# Mutating a nanobody against the Hoeflea protein LL06_21790

The target was the UPF0235 protein LL06_21790 from Hoeflea.

Target sequence: MSAWVTPRDGAIDVAIRLTPGASLDGIDGLVEDAAGGVRLKARVRAVAEDNKANRAIEKLVAKRLGITKSSVRVVSGETSRSKVLRIEGDPQDLAARLGGLVTAG

Starting nanobody, numbered sequentially rather than by an antibody scheme: QVQLQESGGGLEQPGGSLRLSCATSGVTSGIRAVGWYRQAPGKQRELVATFVIPAFTAYADFVEGRFTISRDNAKNTVYLQMNGLRPEDTAVYYCHALRLSRDLPNKADYWGQGTQVTVSS

In silico complex, binder last:
């Protein structure tokens, strides 16, 4: 199983599959691509232009984790639906909170 | 409260293996993650691997596929299987458990006493 969460010093990286322009913001659980890579599937109402979708996913994830928006940033795939978010904070705490999002969904 | 008891540390040769155990006892309701941190002399404590209940795992990049974290639910014990040991893996390894509450944003952290892993150079 490819890791969709990677701990860093004071942060984690999270692999995302983002659908912009959706009817609702939401986190839809995990998806696997044809190469076996695993990503957190999410959708946002924001359209894929001028970083609107990037800012929306940062805000959505921050809200769902109960952390400040400035702690979440897109660090890879800025113009792609396949993105990486870096989330600042204690890696084990953040991983546990992410686990709650995918099991609750 | 919650007590964590580590075991399995020791001295190994490069390329060798060790299996660390972390037994959890006490009031375990609400424990959402159990994992391993390590601290080498003069370095900051760093996360090695975590098991997020019920089955999600994550590993630091430096693990490079050499370690595996697992949980035996019947024994309330989390294991770290360490293969391909290197001298830079030498550190005190600490078990850490995290309790979260859905209805309260509070968390509680529990730490074991640590177990020494030494890989000869």
């Amino acid at each position: 199983m490819s890791a969709w969460v990677t701990p860093r010093d004071g942060a984690i990286d999270v692999a995302i599959r983002l659908t912009p322009g959706a009817s609702l913001d939401g986190i839809d659980g995990l998806v696997e691509d044809a190469a076996g890579g695993v990503r957190l599937k999410a959708r946002v109402r924001a359209v894929a232009e001028d970083n609107k979708a990037n800012r929306a996913i940062e805000k959505l994830v921050a809200k769902r984790l109960g952390i400040t928006k400035s702690s979440v940033r897109v660090v890879s795939g800025e113009t792609s639906r396949s993105k990486v978010l870096r989330i600042e904070g204690d890696p084990q705490d953040l991983a546990a909170r992410l686990g709650g999002l995918v099991t609750a969904g | 409260q919650v007590q964590l008891q580590e075991s399995g540390g020791g001295l190994e040769q490069p390329g060798g293996s060790l299996r660390l155990s972390c037994a959890t006892s006490g009031v375990t309701s609400g424990i959402r993650a159990v994992g391993w941190y390590r601290q080498a002399p003069g370095k900051q404590r760093e996360l090695v691997a975590t098991f997020v209940i019920p089955a999600f795992t994550a590993y630091a990049d430096f693990v490079e596929g050499r370690f595996t974290i697992s949980r035996d639910n019947a024994k309330n014990t989390v294991y770290l299987q360490m293969n391909g040991l290197r001298p830079e893996d030498t550190a005190v390894y600490y078990c850490h458990a995290l309790r979260l509450s859905r209805d309260l944003p509070n968390k509680a952290d529990y730490w074991g006493q640590g177990t020494q892993v030494t890989v000869s150079s």

All structures and outcomes here were computed, with binding judged by how a prediction model scored the interface and nothing measured in a lab.

## The CDR loops and the target helix

The first trial, D103S, was predicted to be neutral. Neither the aspartate nor the serine at this CDR3 position kept up a contact with the target, so removing the charge had little to disturb. The starting nanobody remained the working design, the one on which the next mutations were made.

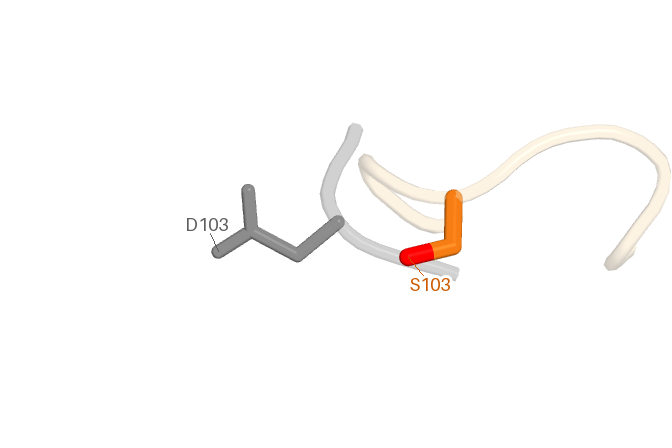
D103S, with the old binder laid onto the new pose, the old side chain gray and the new one orange; target residues, blue in close-ups, are too distant to appear here. Here and below, any dashes link polar atoms that lie close in one sampled model; the discussion ignores those that don't recur across predictions.

The pair V52L/K107R was predicted to impair binding severely and was dropped. In CDR2, V52 had rested against A95 and A96 on a target helix, while K107 in CDR3 only grazed the target's D93. The mutant could not be placed reliably on the target. Leucine may be too long for a spot so close to the helix, though the two mutations were not tested apart.

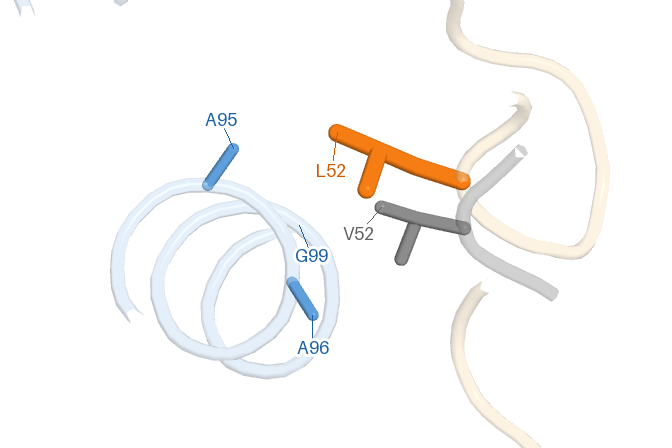
V52L beside the target's A95, A96 and G99.

With F56Y alone, predicted affinity was far lower. This CDR2 phenylalanine had lain in a largely nonpolar patch formed by the target's W4, V5, A95 and G99, and the tyrosine version had no dependable binding pose. Tyrosine adds only a hydroxyl, which suggests that the patch lacked either room or a hydrogen-bond partner for it. Phenylalanine stayed.

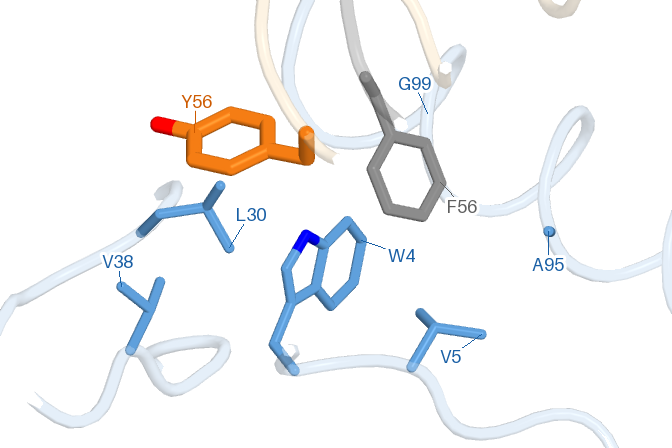
F56Y among the target's W4, V5, L30, V38, A95 and G99.

R32L/V52L was far inferior by the score and was discarded. R32 in CDR1 had only brushed the target's A96, and V52 had sat against that residue and A95. Again, no clear complex emerged. Two large losses sharing V52L cast suspicion on the extra bulk at binder position 52, without isolating it.

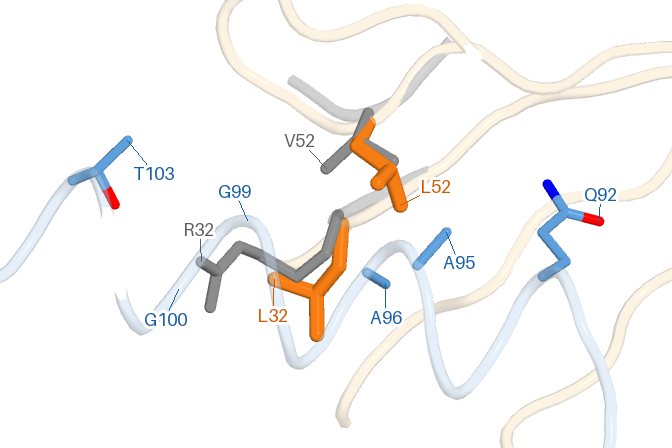
R32L/V52L laid onto the earlier design's pose, near target residues including Q92, A95, A96 and G99.

## Around the target's Q92 and R97

Y59I/H96D was predicted to improve binding greatly and became the working design. In CDR2, position 59 skimmed the target's T6 and P7 both before and after. In CDR3, H96 had leaned on the target's Q92 and hydrogen-bonded to it. The smaller aspartate gave up the packing but kept a hydrogen bond, and the backbone of the binder's G35 gained its own bond to Q92. A carboxylate is a good acceptor for a glutamine amide, so H96D is the likelier cause, although a contribution from Y59I cannot be excluded.

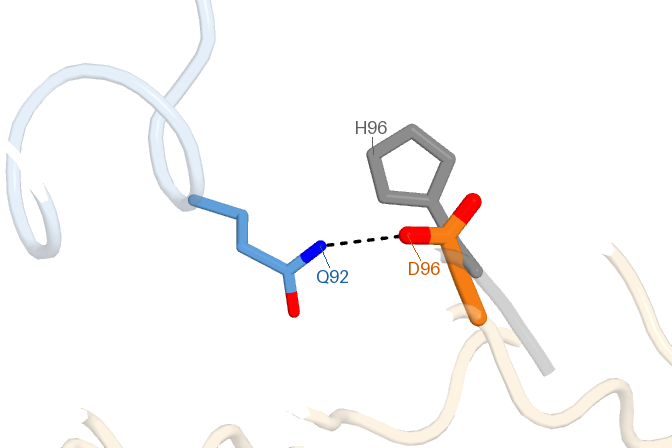
H96D next to the target's Q92.

The predicted effect of I59V/L104Y was positive, and both mutations were carried forward. Valine at 59 was as peripheral as isoleucine had been. At 104 in CDR3, leucine had scarcely reached the target's R97, whereas tyrosine settled against its I67, D93, L94 and R97 and hydrogen-bonded to the backbone of its D90. The backbones of the binder's S101, R102 and N106 also gained hydrogen bonds to R97. A broad ring with a polar tip plausibly anchored the loop on this partly greasy, partly charged surface.

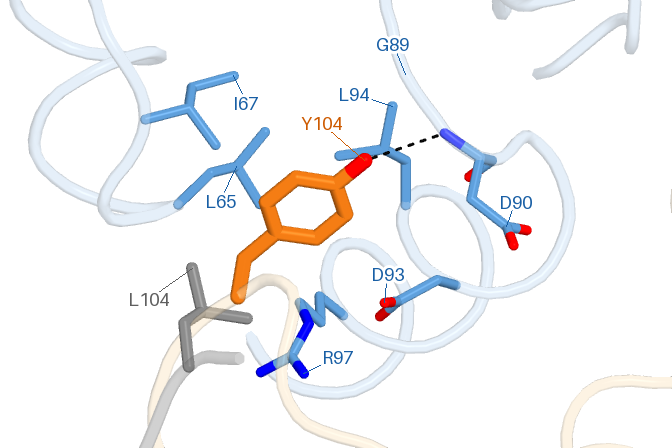
L104Y with target residues including I67, D90, D93, L94 and R97.

R99S left predicted affinity about the same and was not kept. This CDR3 position had no lasting target contact with either side chain. The backbone bond from the binder's S101 to the target's R97 disappeared, apparently at little cost.

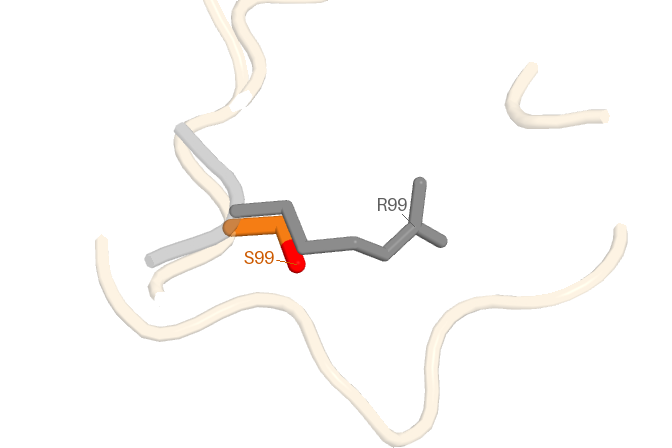
R99S, with no target residue near enough to be drawn.

L98N/L100K was predicted to be deleterious, so both CDR3 leucines stayed. Asparagine at 98 still lay against the target's Q92, but lysine at 100 lost the leucine's contacts with the target's A96 and R97. The binder's A33 and G35 also let go of Q92. Gains elsewhere, including a salt bridge from the binder's R32 to the target's D93, did not compensate. Trading nonpolar packing for a positive charge near an arginine may explain part of the loss.

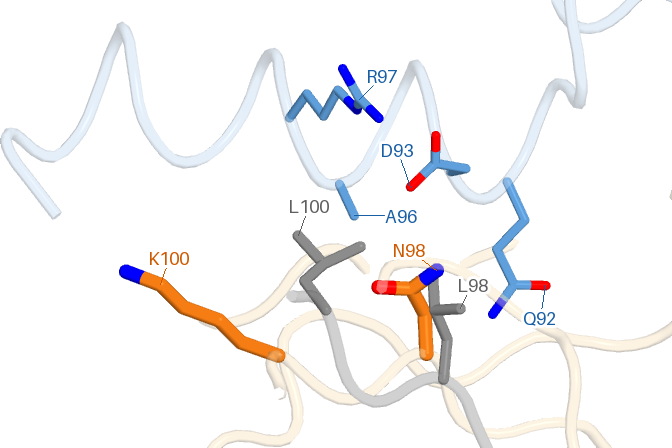
L98N/L100K beside the target's Q92, D93, A96 and R97.

## The W4 patch and the flanks of the interface

F56V/A58L had a strongly negative predicted effect and was set aside. F56 had spanned the target's W4, V5 and A95, of which valine reached only W4. Nearby in CDR2, leucine at 58 kept alanine's contacts with the target's V5 and P7 and added P91 and A95. Meanwhile, the binder's G35 and Y37 lost hydrogen bonds to the target's Q92, and its L47 came away from P7. The larger leucine may have wedged the surfaces apart while failing to replace the missing ring.

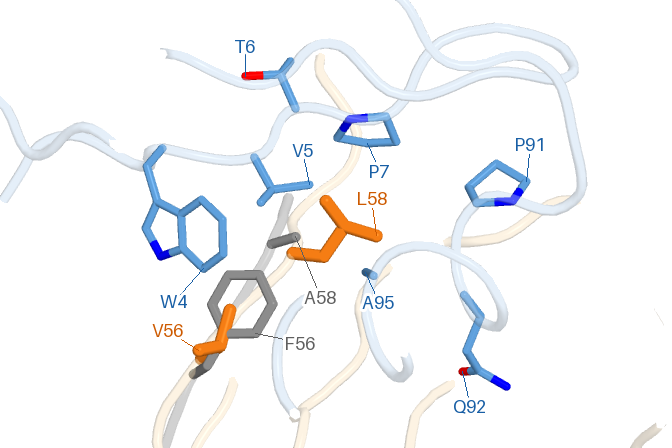
F56V/A58L with target residues including W4, V5, P7, P91 and A95.

Predicted affinity fell sharply with F56S/D103E, which was also discarded. Serine kept only a faint touch on the target's W4, and glutamate at 103 lost the aspartate's marginal contact with the target's R97. Other binder contacts with Q92, A96 and R97 went too. Since D103S had been neutral earlier, the likelier culprit was the small polar serine leaving the nonpolar patch uncovered.

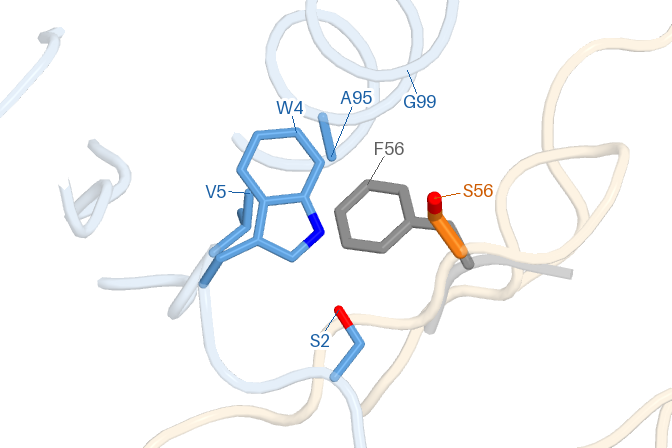
F56S near the target's S2, W4, V5, A95 and G99.

V59Y/Y104G was inferior by the score, leaving the working design unchanged. The restored tyrosine at 59 made the same glancing contacts with the target's T6 and P7. Glycine at 104, with no side chain, lost the ring's packing and its bond to the target's D90, and the binder's S101 and R102 lost their backbone bonds to R97. This supported the idea that Y104 held CDR3 against the target.

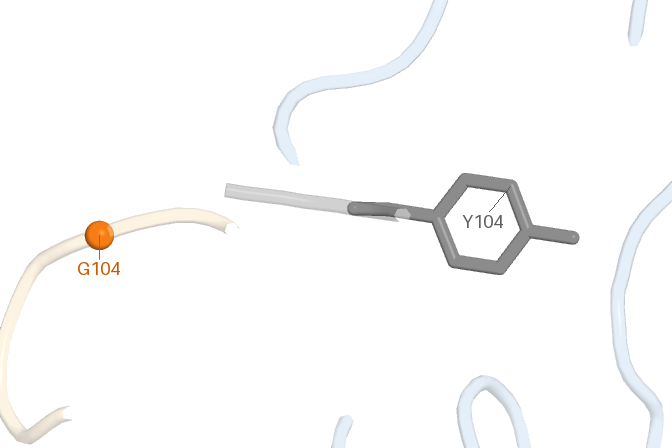
Y104G, with the old binder laid onto the new pose and no target residue close enough to show.

P54Q was predicted to be beneficial and joined the working design. The CDR2 proline had pressed against the target's T103, which glutamine hardly touched. The new contacts came from its neighbours: the binder's A55 met the target's G99, and F56 reached the target's L98. Proline restricts the backbone, so removing it may have let the loop sit more closely on the helix.

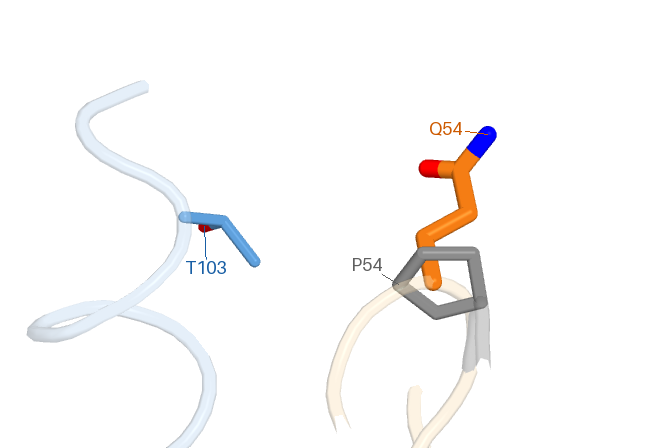
P54Q beside the target's T103.

## CDR1 and its neighbouring loops

R32F/P105L was predicted to be highly deleterious and was not adopted. The binder's R32 had been in slight contact with the target's A96, and P105 in CDR3 with the target's D93 and R97. Neither replacement held a contact. The nanobody shifted on the target, and its A33, G35 and Y37 all lost their hold on Q92. The light original contacts do not explain why the pose moved, or which mutation moved it.

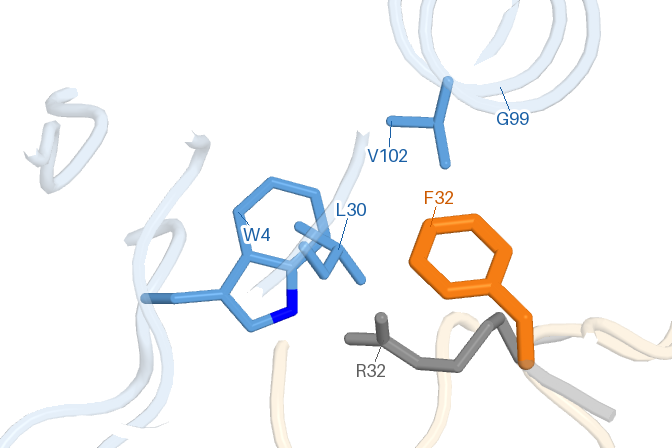
R32F, with the old binder laid onto the new pose and the target's W4, L30, G99 and V102 drawn.

By the score, G35R/D96L was far inferior to the working design, which stayed as it was. The backbone of G35 in CDR1 and the binder's D96 had both hydrogen-bonded to the target's Q92, and the mutant had no trustworthy pose. Arginine probably crowded the space that glycine left for the glutamine, and a leucine side chain cannot accept a hydrogen bond. Either change might have been enough.

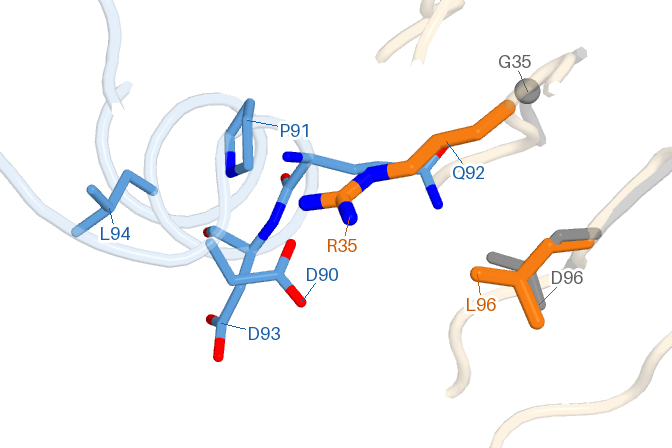
G35R/D96L laid onto the earlier design's pose, beside target residues D90 through L94.

G35T/A55Y gave much lower predicted affinity and was dropped as well. Both mutations enlarged small binder residues lying close to the target, G35 at Q92 and A55 at G99. The model could not settle on a complex, so the new contacts are unknown, but crowding at one or both sites is a reasonable guess.

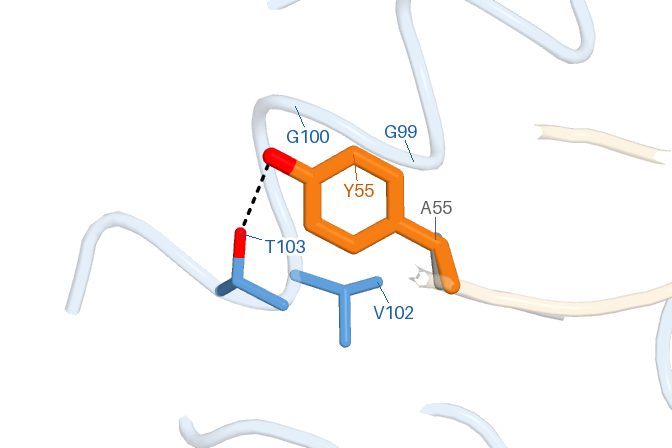
A55Y near the target's G99, G100, V102 and T103.

## The aromatic contacts of CDR2 and CDR3

F56Y/L100W was predicted to impair binding heavily, and neither mutation was kept. F56 had been surrounded by the target's W4, V5, A95, L98 and G99, and the binder's L100 had rested on the target's A96 and R97. No reliable pose remained. F56Y had done similar damage by itself in the starting design, so this trial says little about tryptophan at 100.

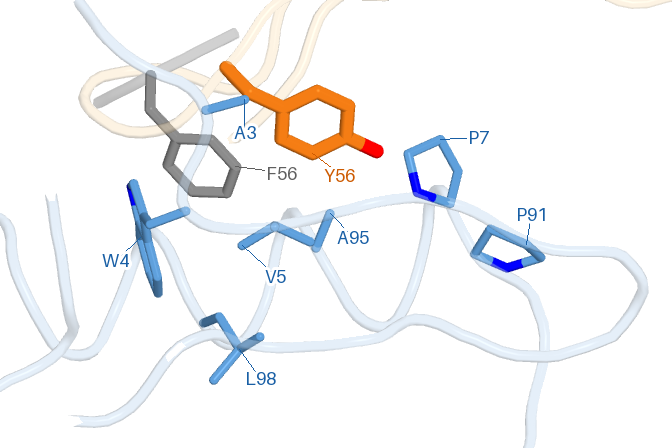
F56Y with target residues including W4, V5, A95 and L98.

For F56P/Y104F, the predicted effect was negative, and the working design stood. Proline at 56 touched the target's W4 and L30 and made a backbone hydrogen bond to W4, but gave up the ring's contacts with V5 and the helix. The binder's A55 also moved from the target's G99 to W4. These substitute contacts may be why the loss was milder than in other trials at 56. Phenylalanine at 104 kept the tyrosine's packing but, lacking the hydroxyl, lost the bond to the backbone of the target's D90. The cost could have come from either site.

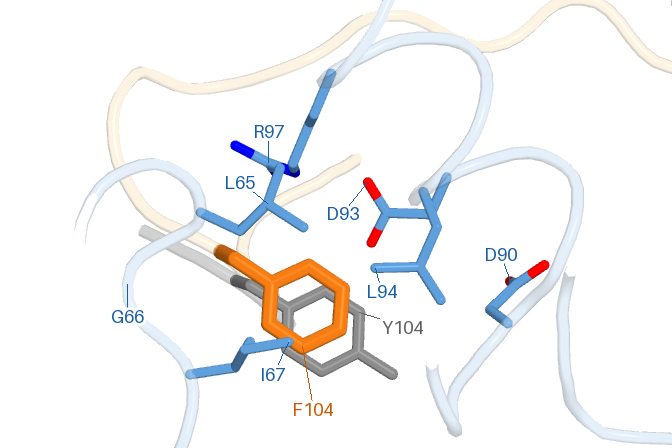
Y104F among target residues including I67, D90, D93, L94 and R97.

## The two ends of the target helix

D96E/P105A raised predicted affinity and became the working design. Glutamate, longer than aspartate by one carbon, kept a hydrogen bond to the target's Q92 and also lay against it, while the binder's A33, G35 and Y37 lost their contacts with that residue. Alanine at 105 gave up proline's faint touch on the target's D93 and R97, and the neighbouring Y104 gained contact with the target's L65. Better reach at 96, a less constrained CDR3 or both could account for the gain.

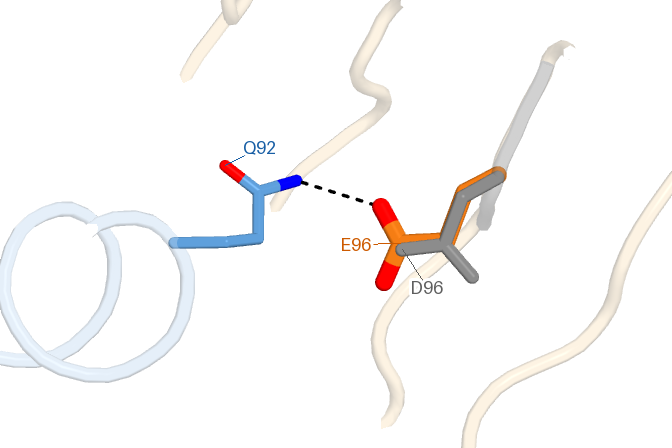
D96E next to the target's Q92.

Q54K was predicted to be neutral, so glutamine stayed. Both side chains merely brushed the target's T103. That fits the idea that the earlier gain at binder position 54 came from removing proline more than from anything particular to glutamine.

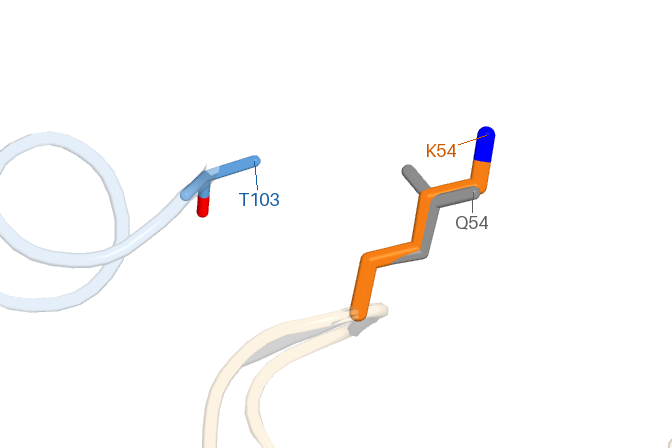
Q54K beside the target's T103.

## The interface as a whole

The best design overall carried P54Q/Y59V/H96E/L104Y/P105A relative to the start. It was far superior to the starting nanobody by the score, and its interface was predicted with confidence.

Final sequence: QVQLQESGGGLEQPGGSLRLSCATSGVTSGIRAVGWYRQAPGKQRELVATFVIQAFTAVADFVEGRFTISRDNAKNTVYLQMNGLRPEDTAVYYCEALRLSRDYANKADYWGQGTQVTVSS

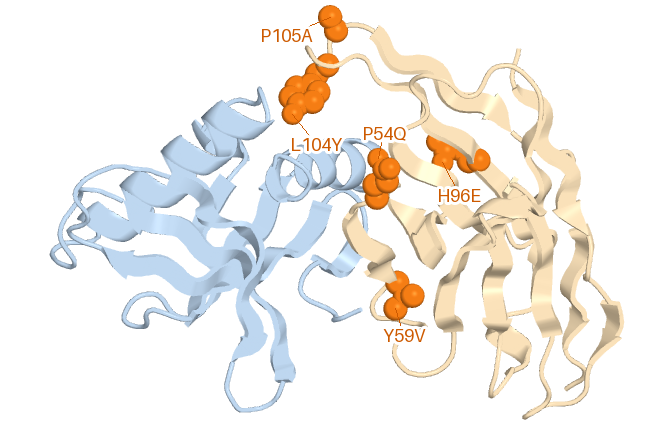
The whole final complex, with the target pale blue, the binder pale orange and the side chains that differ from the start shown as orange spheres.

The predictions favor a binder that covers the target's nonpolar patch at W4, V5, A95, L98 and G99 with phenylalanine at position 56. Every variant with tyrosine, valine, serine or proline there fared worse, although only tyrosine was tested alone. Around the ring they favor the compact V52, A55 and A58, with a flexible polar residue such as glutamine or lysine in place of proline at 54.

At the target's Q92, they favor an acidic hydrogen-bond acceptor at binder position 96, glutamate in the best design, and glycine at 35, probably for the space it leaves. The binder's T50 supplied a further hydrogen bond to Q92, and its L47 and L98 packed alongside.

Near the target's R97, they favor a large aromatic residue at binder position 104. In the final model this tyrosine lay against the target's L65, G66 and R97. Salt bridges from the binder's D61 to the target's R8 and from the binder's K107 to the target's D90 completed the interface, though neither was tested in isolation.

The predictions argue against adding a hydroxyl to the binder's F56 or removing its ring. On the less certain evidence of paired mutations, they also disfavor extra bulk at 35, 52, 55 and 58, a nonpolar residue at 32 or 96, polar replacements for the leucines at 98 and 100, and loss of the side chain at 104.